The binder covers a mostly helical surface of a DUF1127 domain-containing protein from Alphaproteobacteria. This surface mixes hydrophobic and charged side chains, and it includes a short loop between helices. The binder is a nanobody, with three variable loops (CDR1 to CDR3) on a conserved framework.

Target: MTVFESNHASHARPQAVTLARRLTDAAARWLDARRALAAERRRQRLNRQAFRALLGKEDWVYRDMGTTKADVEWAAGLPLEVNASRELDRLRDRAQMGR

Starting nanobody: QVQLQESGGGLVQAGGSLRLSCAASGTLDNVVLMGWYRQAPGKERELVAGIFLGVFINYADSVKGRFTISRDNAKNTVYLQMNSLKPEDTAVYYCAVRLEEPGRRGYTEGYWGQGTQVTVSS

Here is the predicted structure of the unmutated complex.
Amino acid sequence: MTVFESNHASHARPQAVTLARRLTDAAARWLDARRALAAERRRQRLNRQAFRALLGKEDWVYRDMGTTKADVEWAAGLPLEVNASRELDRLRDRAQMGR
Amino acid sequence: QVQLQESGGGLVQAGGSLRLSCAASGTLDNVVLMGWYRQAPGKERELVAGIFLGVFINYADSVKGRFTISRDNAKNTVYLQMNSLKPEDTAVYYCAVRLEEPGRRGYTEGYWGQGTQVTVSS
Repeated sequence: MTVFESNHASHARPQAVTLARRLTDAAARWLDARRALAAERRRQRLNRQAFRALLGKEDWVYRDMGTTKADVEWAAGLPLEVNASRELDRLRDRAQMGR
Repeated sequence: QVQLQESGGGLVQAGGSLRLSCAASGTLDNVVLMGWYRQAPGKERELVAGIFLGVFINYADSVKGRFTISRDNAKNTVYLQMNSLKPEDTAVYYCAVRLEEPGRRGYTEGYWGQGTQVTVSS
């Protein structure tokens, strides 16, 4: 129960409520951004782990993936921030086009 | 041991669509491939679409843009959505799960469905 809802004698209460809401909204946006970044980093690491796992596979795996062990070795060695899957796809596309 | 239950397939007119399903059950550790192969009369079996190590997808060149592989991890089920079907897609389609045996380096065991005829008429 507040007397200020009907009388508006001061800016302190409306301004304090607005500030608290803005801080809450900013914190929520910051947390969302941090979760998105963490998720992207996790995807990058998992993707690189999958590439390293490919290096120990039988030859039929590379054949059926449309690639070569050498190209997988190259992609697995790329810097983490590089999308190794996309770079491998480029090599597969170039090989098809250059035939 | 892995058990596969396939469904879908049949006769469809050119330009039509079909959706194949393959539910896998049993011990699914160290899966290398879940996907679909096909074999037409007089031709060698070929990969149509596969998900490798749960993350890498490849399609045969002849089906790129028309077929989509997807997986429902909760049900261990893989789907092949086949759109814009052509008579040359006529074949027996096989679901495949290939996995690496624990403790047996270099050995991959393959489990195959019974095969589902897909026939595309003009």

Numbering runs sequentially along each chain and follows no antibody scheme. All structures and binding outcomes here are computed predictions, with no assay behind them. Each design is built from the current lead and compared with it, beginning with the starting nanobody.

## Design 1

L53M+N58D+Y107F+T108N is predicted to bind far worse. In the lead, CDR2's L53 rests against target A53 and L54, while N58 hydrogen-bonds to target R92 and the backbone of D64 and M65. In CDR3, T108 hydrogen-bonds to target E58, which Y107 only grazes. Aspartate lacks asparagine's side-chain donor, a possible cost, but the variant has no reliable pose and blame cannot be assigned.

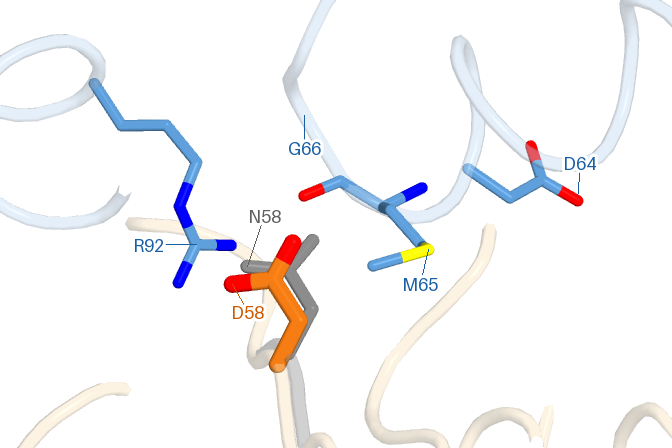
N58D laid onto the lead's pose near target D64, M65 and R92, with the old side chain gray, the new one orange and target residues blue. Throughout, dashed lines are the polar contacts of just the one model drawn; the text goes by what most predictions agree on, which may be fewer bonds.

## Design 2

For F56Y+I57E+N58Y+R98D, the predicted effect is strongly negative. The lead's F56 lies against target A50, F51, L54 and M65, its R98 against target W60, and its I57 just brushes target R92. These edits disturb hydrophobic contacts and N58's hydrogen bonds together, and no dependable pose emerges to separate the effects.

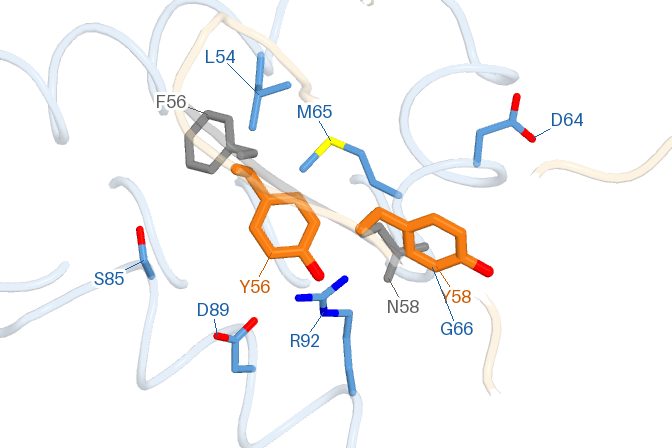
F56Y and N58Y laid onto the lead's pose near target L54, D64, M65 and R92.

## Design 3

R98H is predicted to destabilize the complex. In CDR3, arginine lies against the indole of target W60. The shorter histidine may not make up for that contact in these surroundings, though its placement is uncertain.

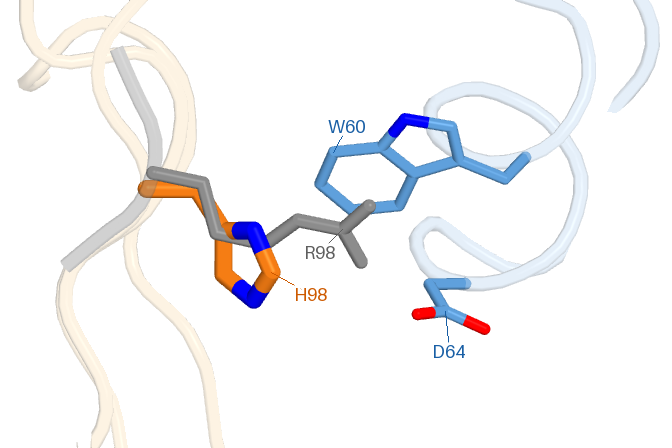
R98H beside target W60 and D64.

## Design 4

F52Y+I57R+R98I+E100A has a large negative predicted effect. Besides changing positions 57 and 98, it adds a hydroxyl to CDR2's F52, which contacts target D64 and M65. It also removes the salt bridge from CDR3's E100 to target K57. With no trustworthy pose, each edit's share is unknown.

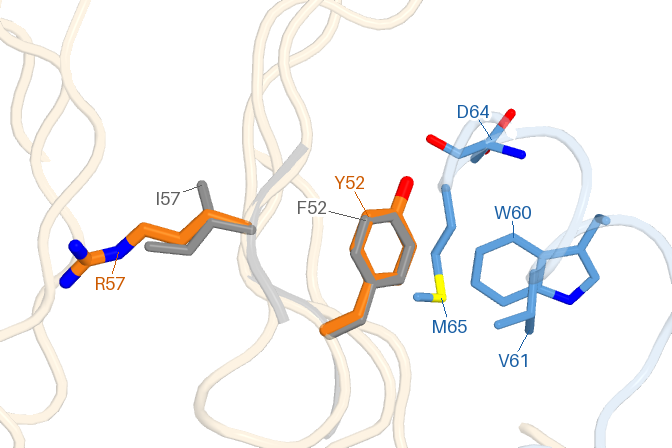
F52Y and I57R laid onto the lead's pose near target W60, V61, D64 and M65.

## Design 5

E100A alone is predicted to bind worse. Alanine cannot pair with target K57, and the model no longer settles on a binding position. The charge pair probably helps anchor CDR3.

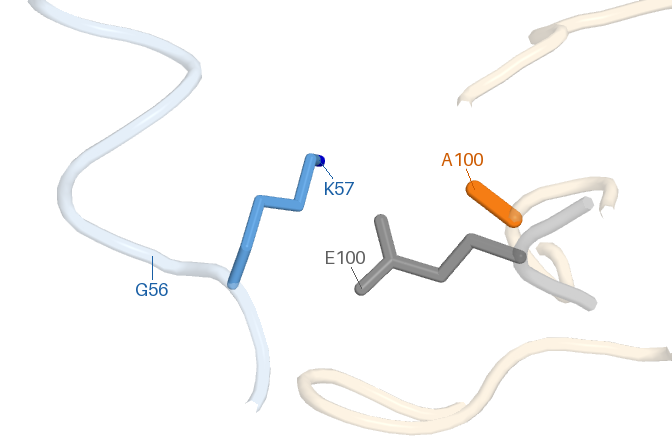
E100A laid onto the lead's pose near target G56 and K57.

## Design 6

The predicted effect of T108W is negative. Threonine makes backbone and side-chain hydrogen bonds to target E58 and touches W60. Tryptophan removes the hydroxyl and may crowd this spot, although the resulting pose is too uncertain to tell.

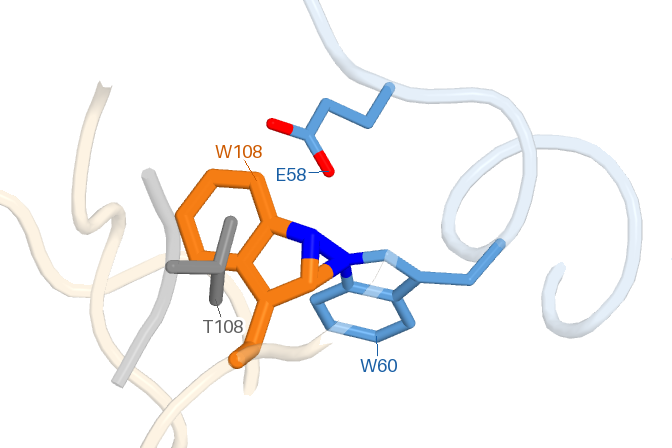
T108W beside target E58 and W60.

## Design 7

F56V is predicted to weaken the complex. Valine is still hydrophobic, but probably too small to span target A50, F51, L54 and M65 as the ring does. Its own contacts are unresolved.

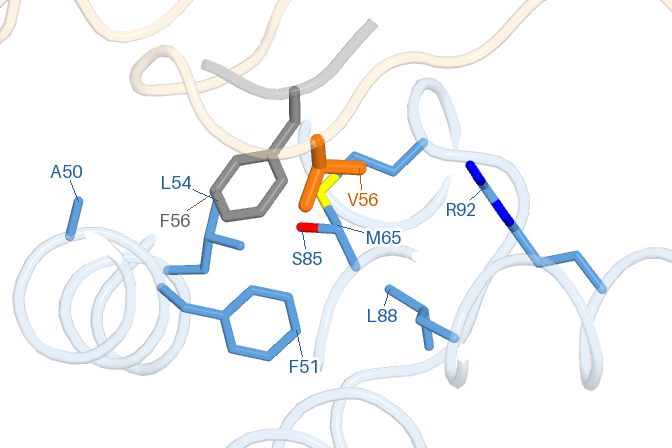
F56V near target A50, F51, L54 and M65.

## Design 8

With F52Y alone, predicted binding is worse. The only addition is a hydroxyl on the ring that meets target D64 and M65. Burying it may cost space or hydration, though no reliable pose confirms this.

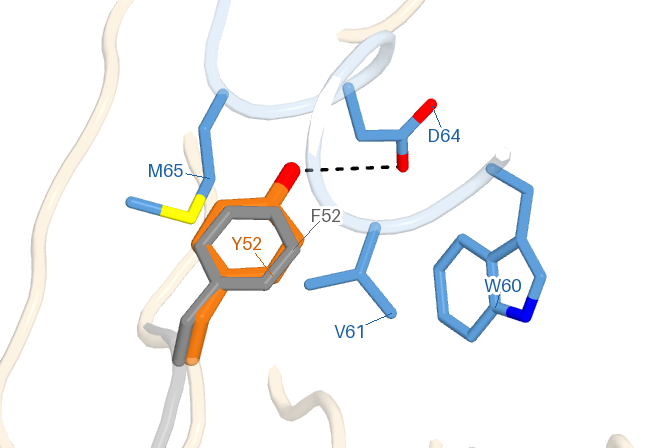
F52Y beside target W60, V61, D64 and M65.

## Design 9

F56S is predicted to destabilize the complex severely, and its pose is uncertain. Serine gives up both bulk and hydrophobicity. Its larger penalty compared with valine suggests that the patch around target F51 and L54 needs nonpolar cover.

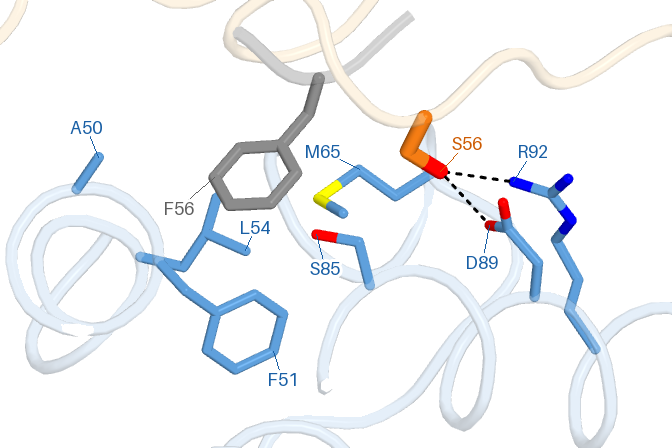
F56S near target A50, F51, L54 and M65.

## Design 10

R98Y has a negative predicted effect and yields no well-defined complex. Tyrosine could in principle stack on target W60, but in this lead neither it nor histidine substitutes for arginine.

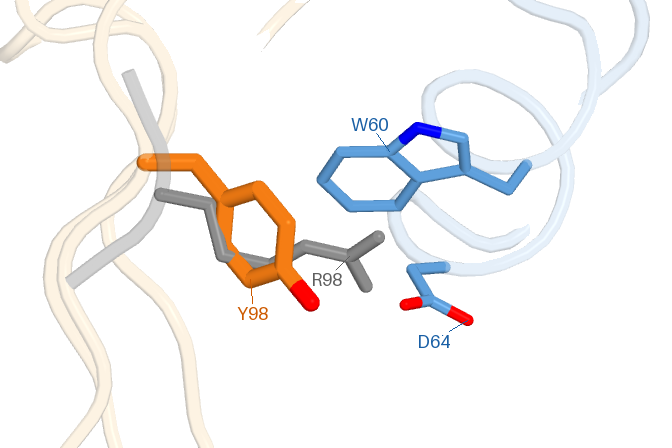
R98Y beside target W60 and D64.

## Design 11

N58H leaves predicted binding about the same. Histidine, which can also donate and accept hydrogen bonds, keeps those to target R92 and the backbone of D64 and M65. Target V61 trades its contact with binder V32 for one with F52. The edit is not carried forward.

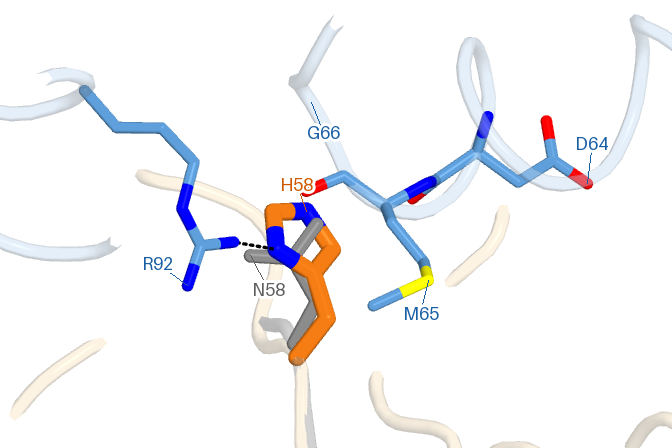
N58H beside target D64, M65 and R92.

## Design 12

V32F+L33Y+L53N+R104K is predicted to bind far better and becomes the current lead. In CDR1, F32 keeps target K57 and V61 and reaches L54 in place of W60. Y33 loses leucine's contact with W60, and position 104 has no steady target contact before or after. N53 trades hydrophobic contacts for a hydrogen bond to the backbone of target A50.

Neighboring contacts shift too. Binder F56 leaves target A50, F51 and L54, binder V55 takes over the first two, and F52 gains target V61. Sharing the hydrophobic patch this way may give a better fit, but no single edit can be credited.

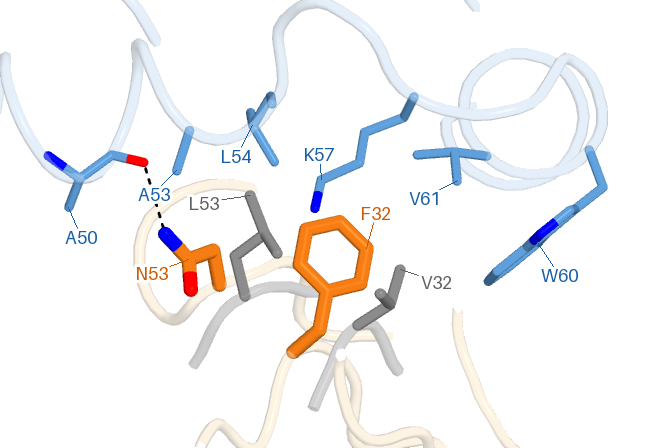
V32F and L53N near target A50, L54, K57, W60 and V61.

## Design 13

R98H, now on the new lead, is predicted to stabilize the complex and is carried forward. Histidine keeps the contact with target W60, and binder Y33 now meets W60 as well. Perhaps the shorter side chain leaves room for tyrosine, a benefit unavailable in design 3, where position 33 is leucine. An edit's value can depend on its neighbors.

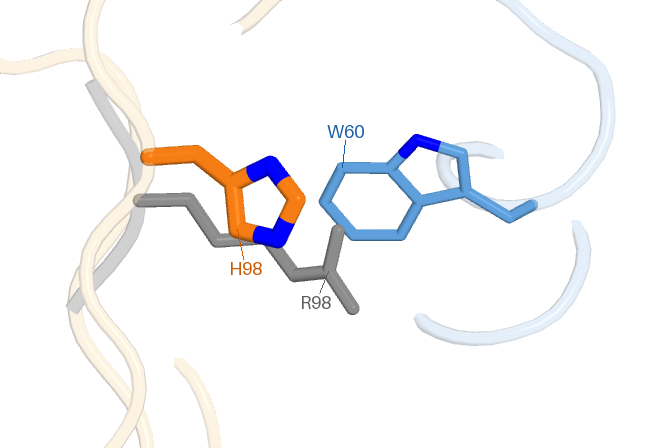
R98H beside target W60.

## Design 14

F52W+N53T+F56I+H98R is predicted to bind much worse. W52 adds a contact with target W60, while T53 replaces the hydrogen bond to target A50 with side-chain packing. The lead's F56 lies against target M65, S85, L88, D89 and R92, whereas I56 sits back on A50, F51 and L54.

Binder V55 loses target F51 and a backbone hydrogen bond to S85. With arginine restored, Y33 loses W60. A new salt bridge from framework D61 to target R92 does not compensate. Undoing the lead's arrangement probably explains the drop, though the edits cannot be separated.

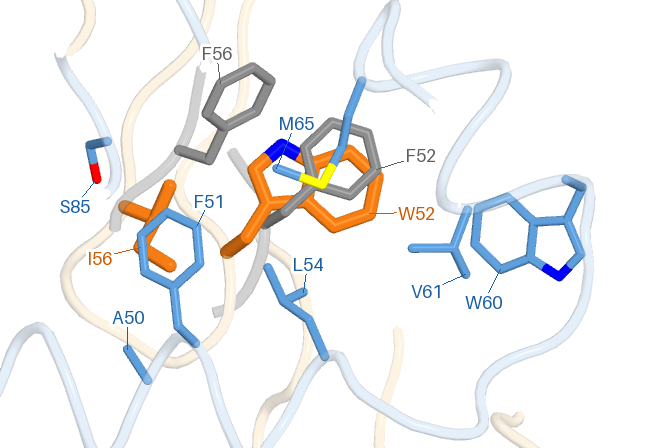
F56I and F52W near target A50, F51, L54, W60, V61 and M65.

## Design 15

The predicted effect of Y33A+E100G+G106K+Y107N is sharply negative, with no credible pose. It removes the rings that meet target W60 and E58, and the salt bridge to target K57. It also puts a lysine where glycine skirts K57. Any of these could contribute.

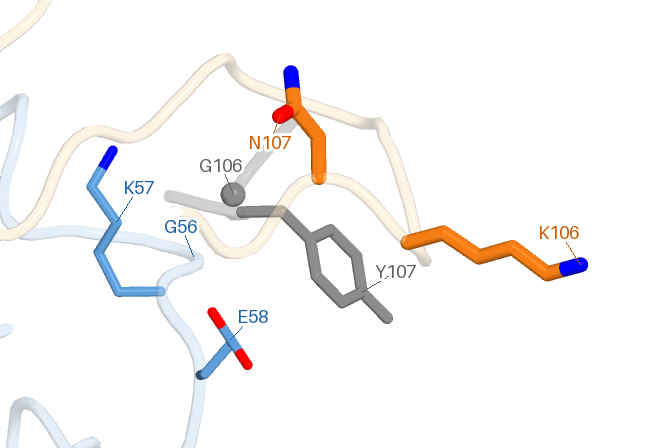
G106K and Y107N laid onto the lead's pose near target G56, K57 and E58.

## Design 16

E100D makes essentially no difference to predicted binding. Aspartate keeps the salt bridge to target K57, so charge seems to matter more here than length. The lead retains glutamate.

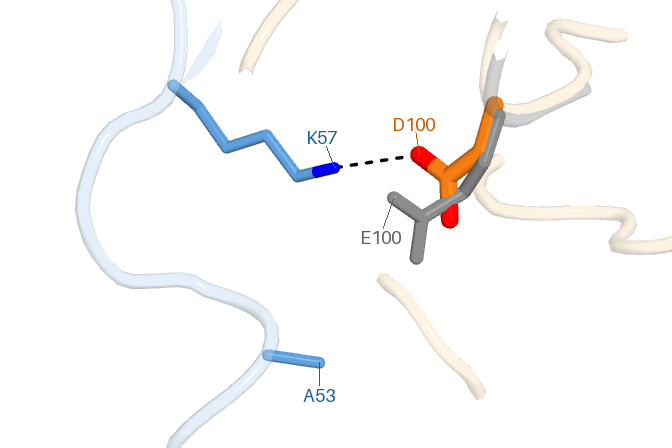
E100D near target A53 and K57.

## What the target wants

The best design is design 13, carrying V32F+L33Y+L53N+R98H+R104K. It is predicted to bind far better than the start, with a confidently modelled interface.

Final nanobody: QVQLQESGGGLVQAGGSLRLSCAASGTLDNVFYMGWYRQAPGKERELVAGIFNGVFINYADSVKGRFTISRDNAKNTVYLQMNSLKPEDTAVYYCAVHLEEPGKRGYTEGYWGQGTQVTVSS

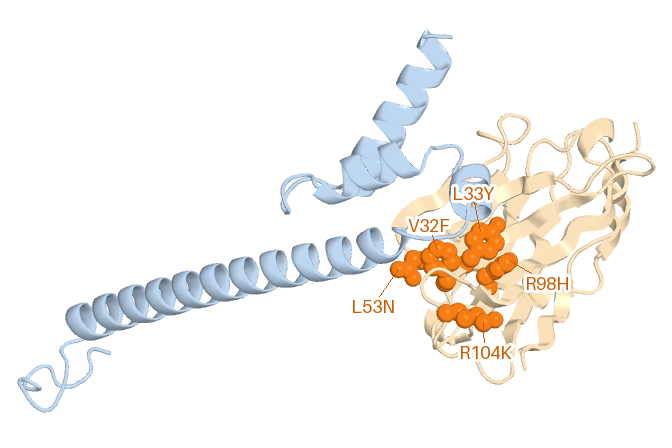
The whole final complex, with the target pale blue, the binder pale orange and the side chains that differ from the start as orange spheres.

The predictions favor nonpolar cover for target A50, F51, L54, V61 and M65, supplied by binder F32, F52, V55 and F56. Target W60 is best served by H98 together with Y33. N53 adds a hydrogen bond to the target backbone, though its individual value is untested.

Around this core, the predictions favor an acid at binder position 100 for target K57, and asparagine or histidine at 58 for target R92 and the nearby backbone. Framework Y37 and L47 meet target D64 and are never varied.

The single edits that fare poorly in the predictions, all made on the starting nanobody, suggest what to avoid: a small residue at 56, tyrosine at 52 or 98, tryptophan at 108, loss of the charge at 100, and histidine at 98 without the accompanying edits.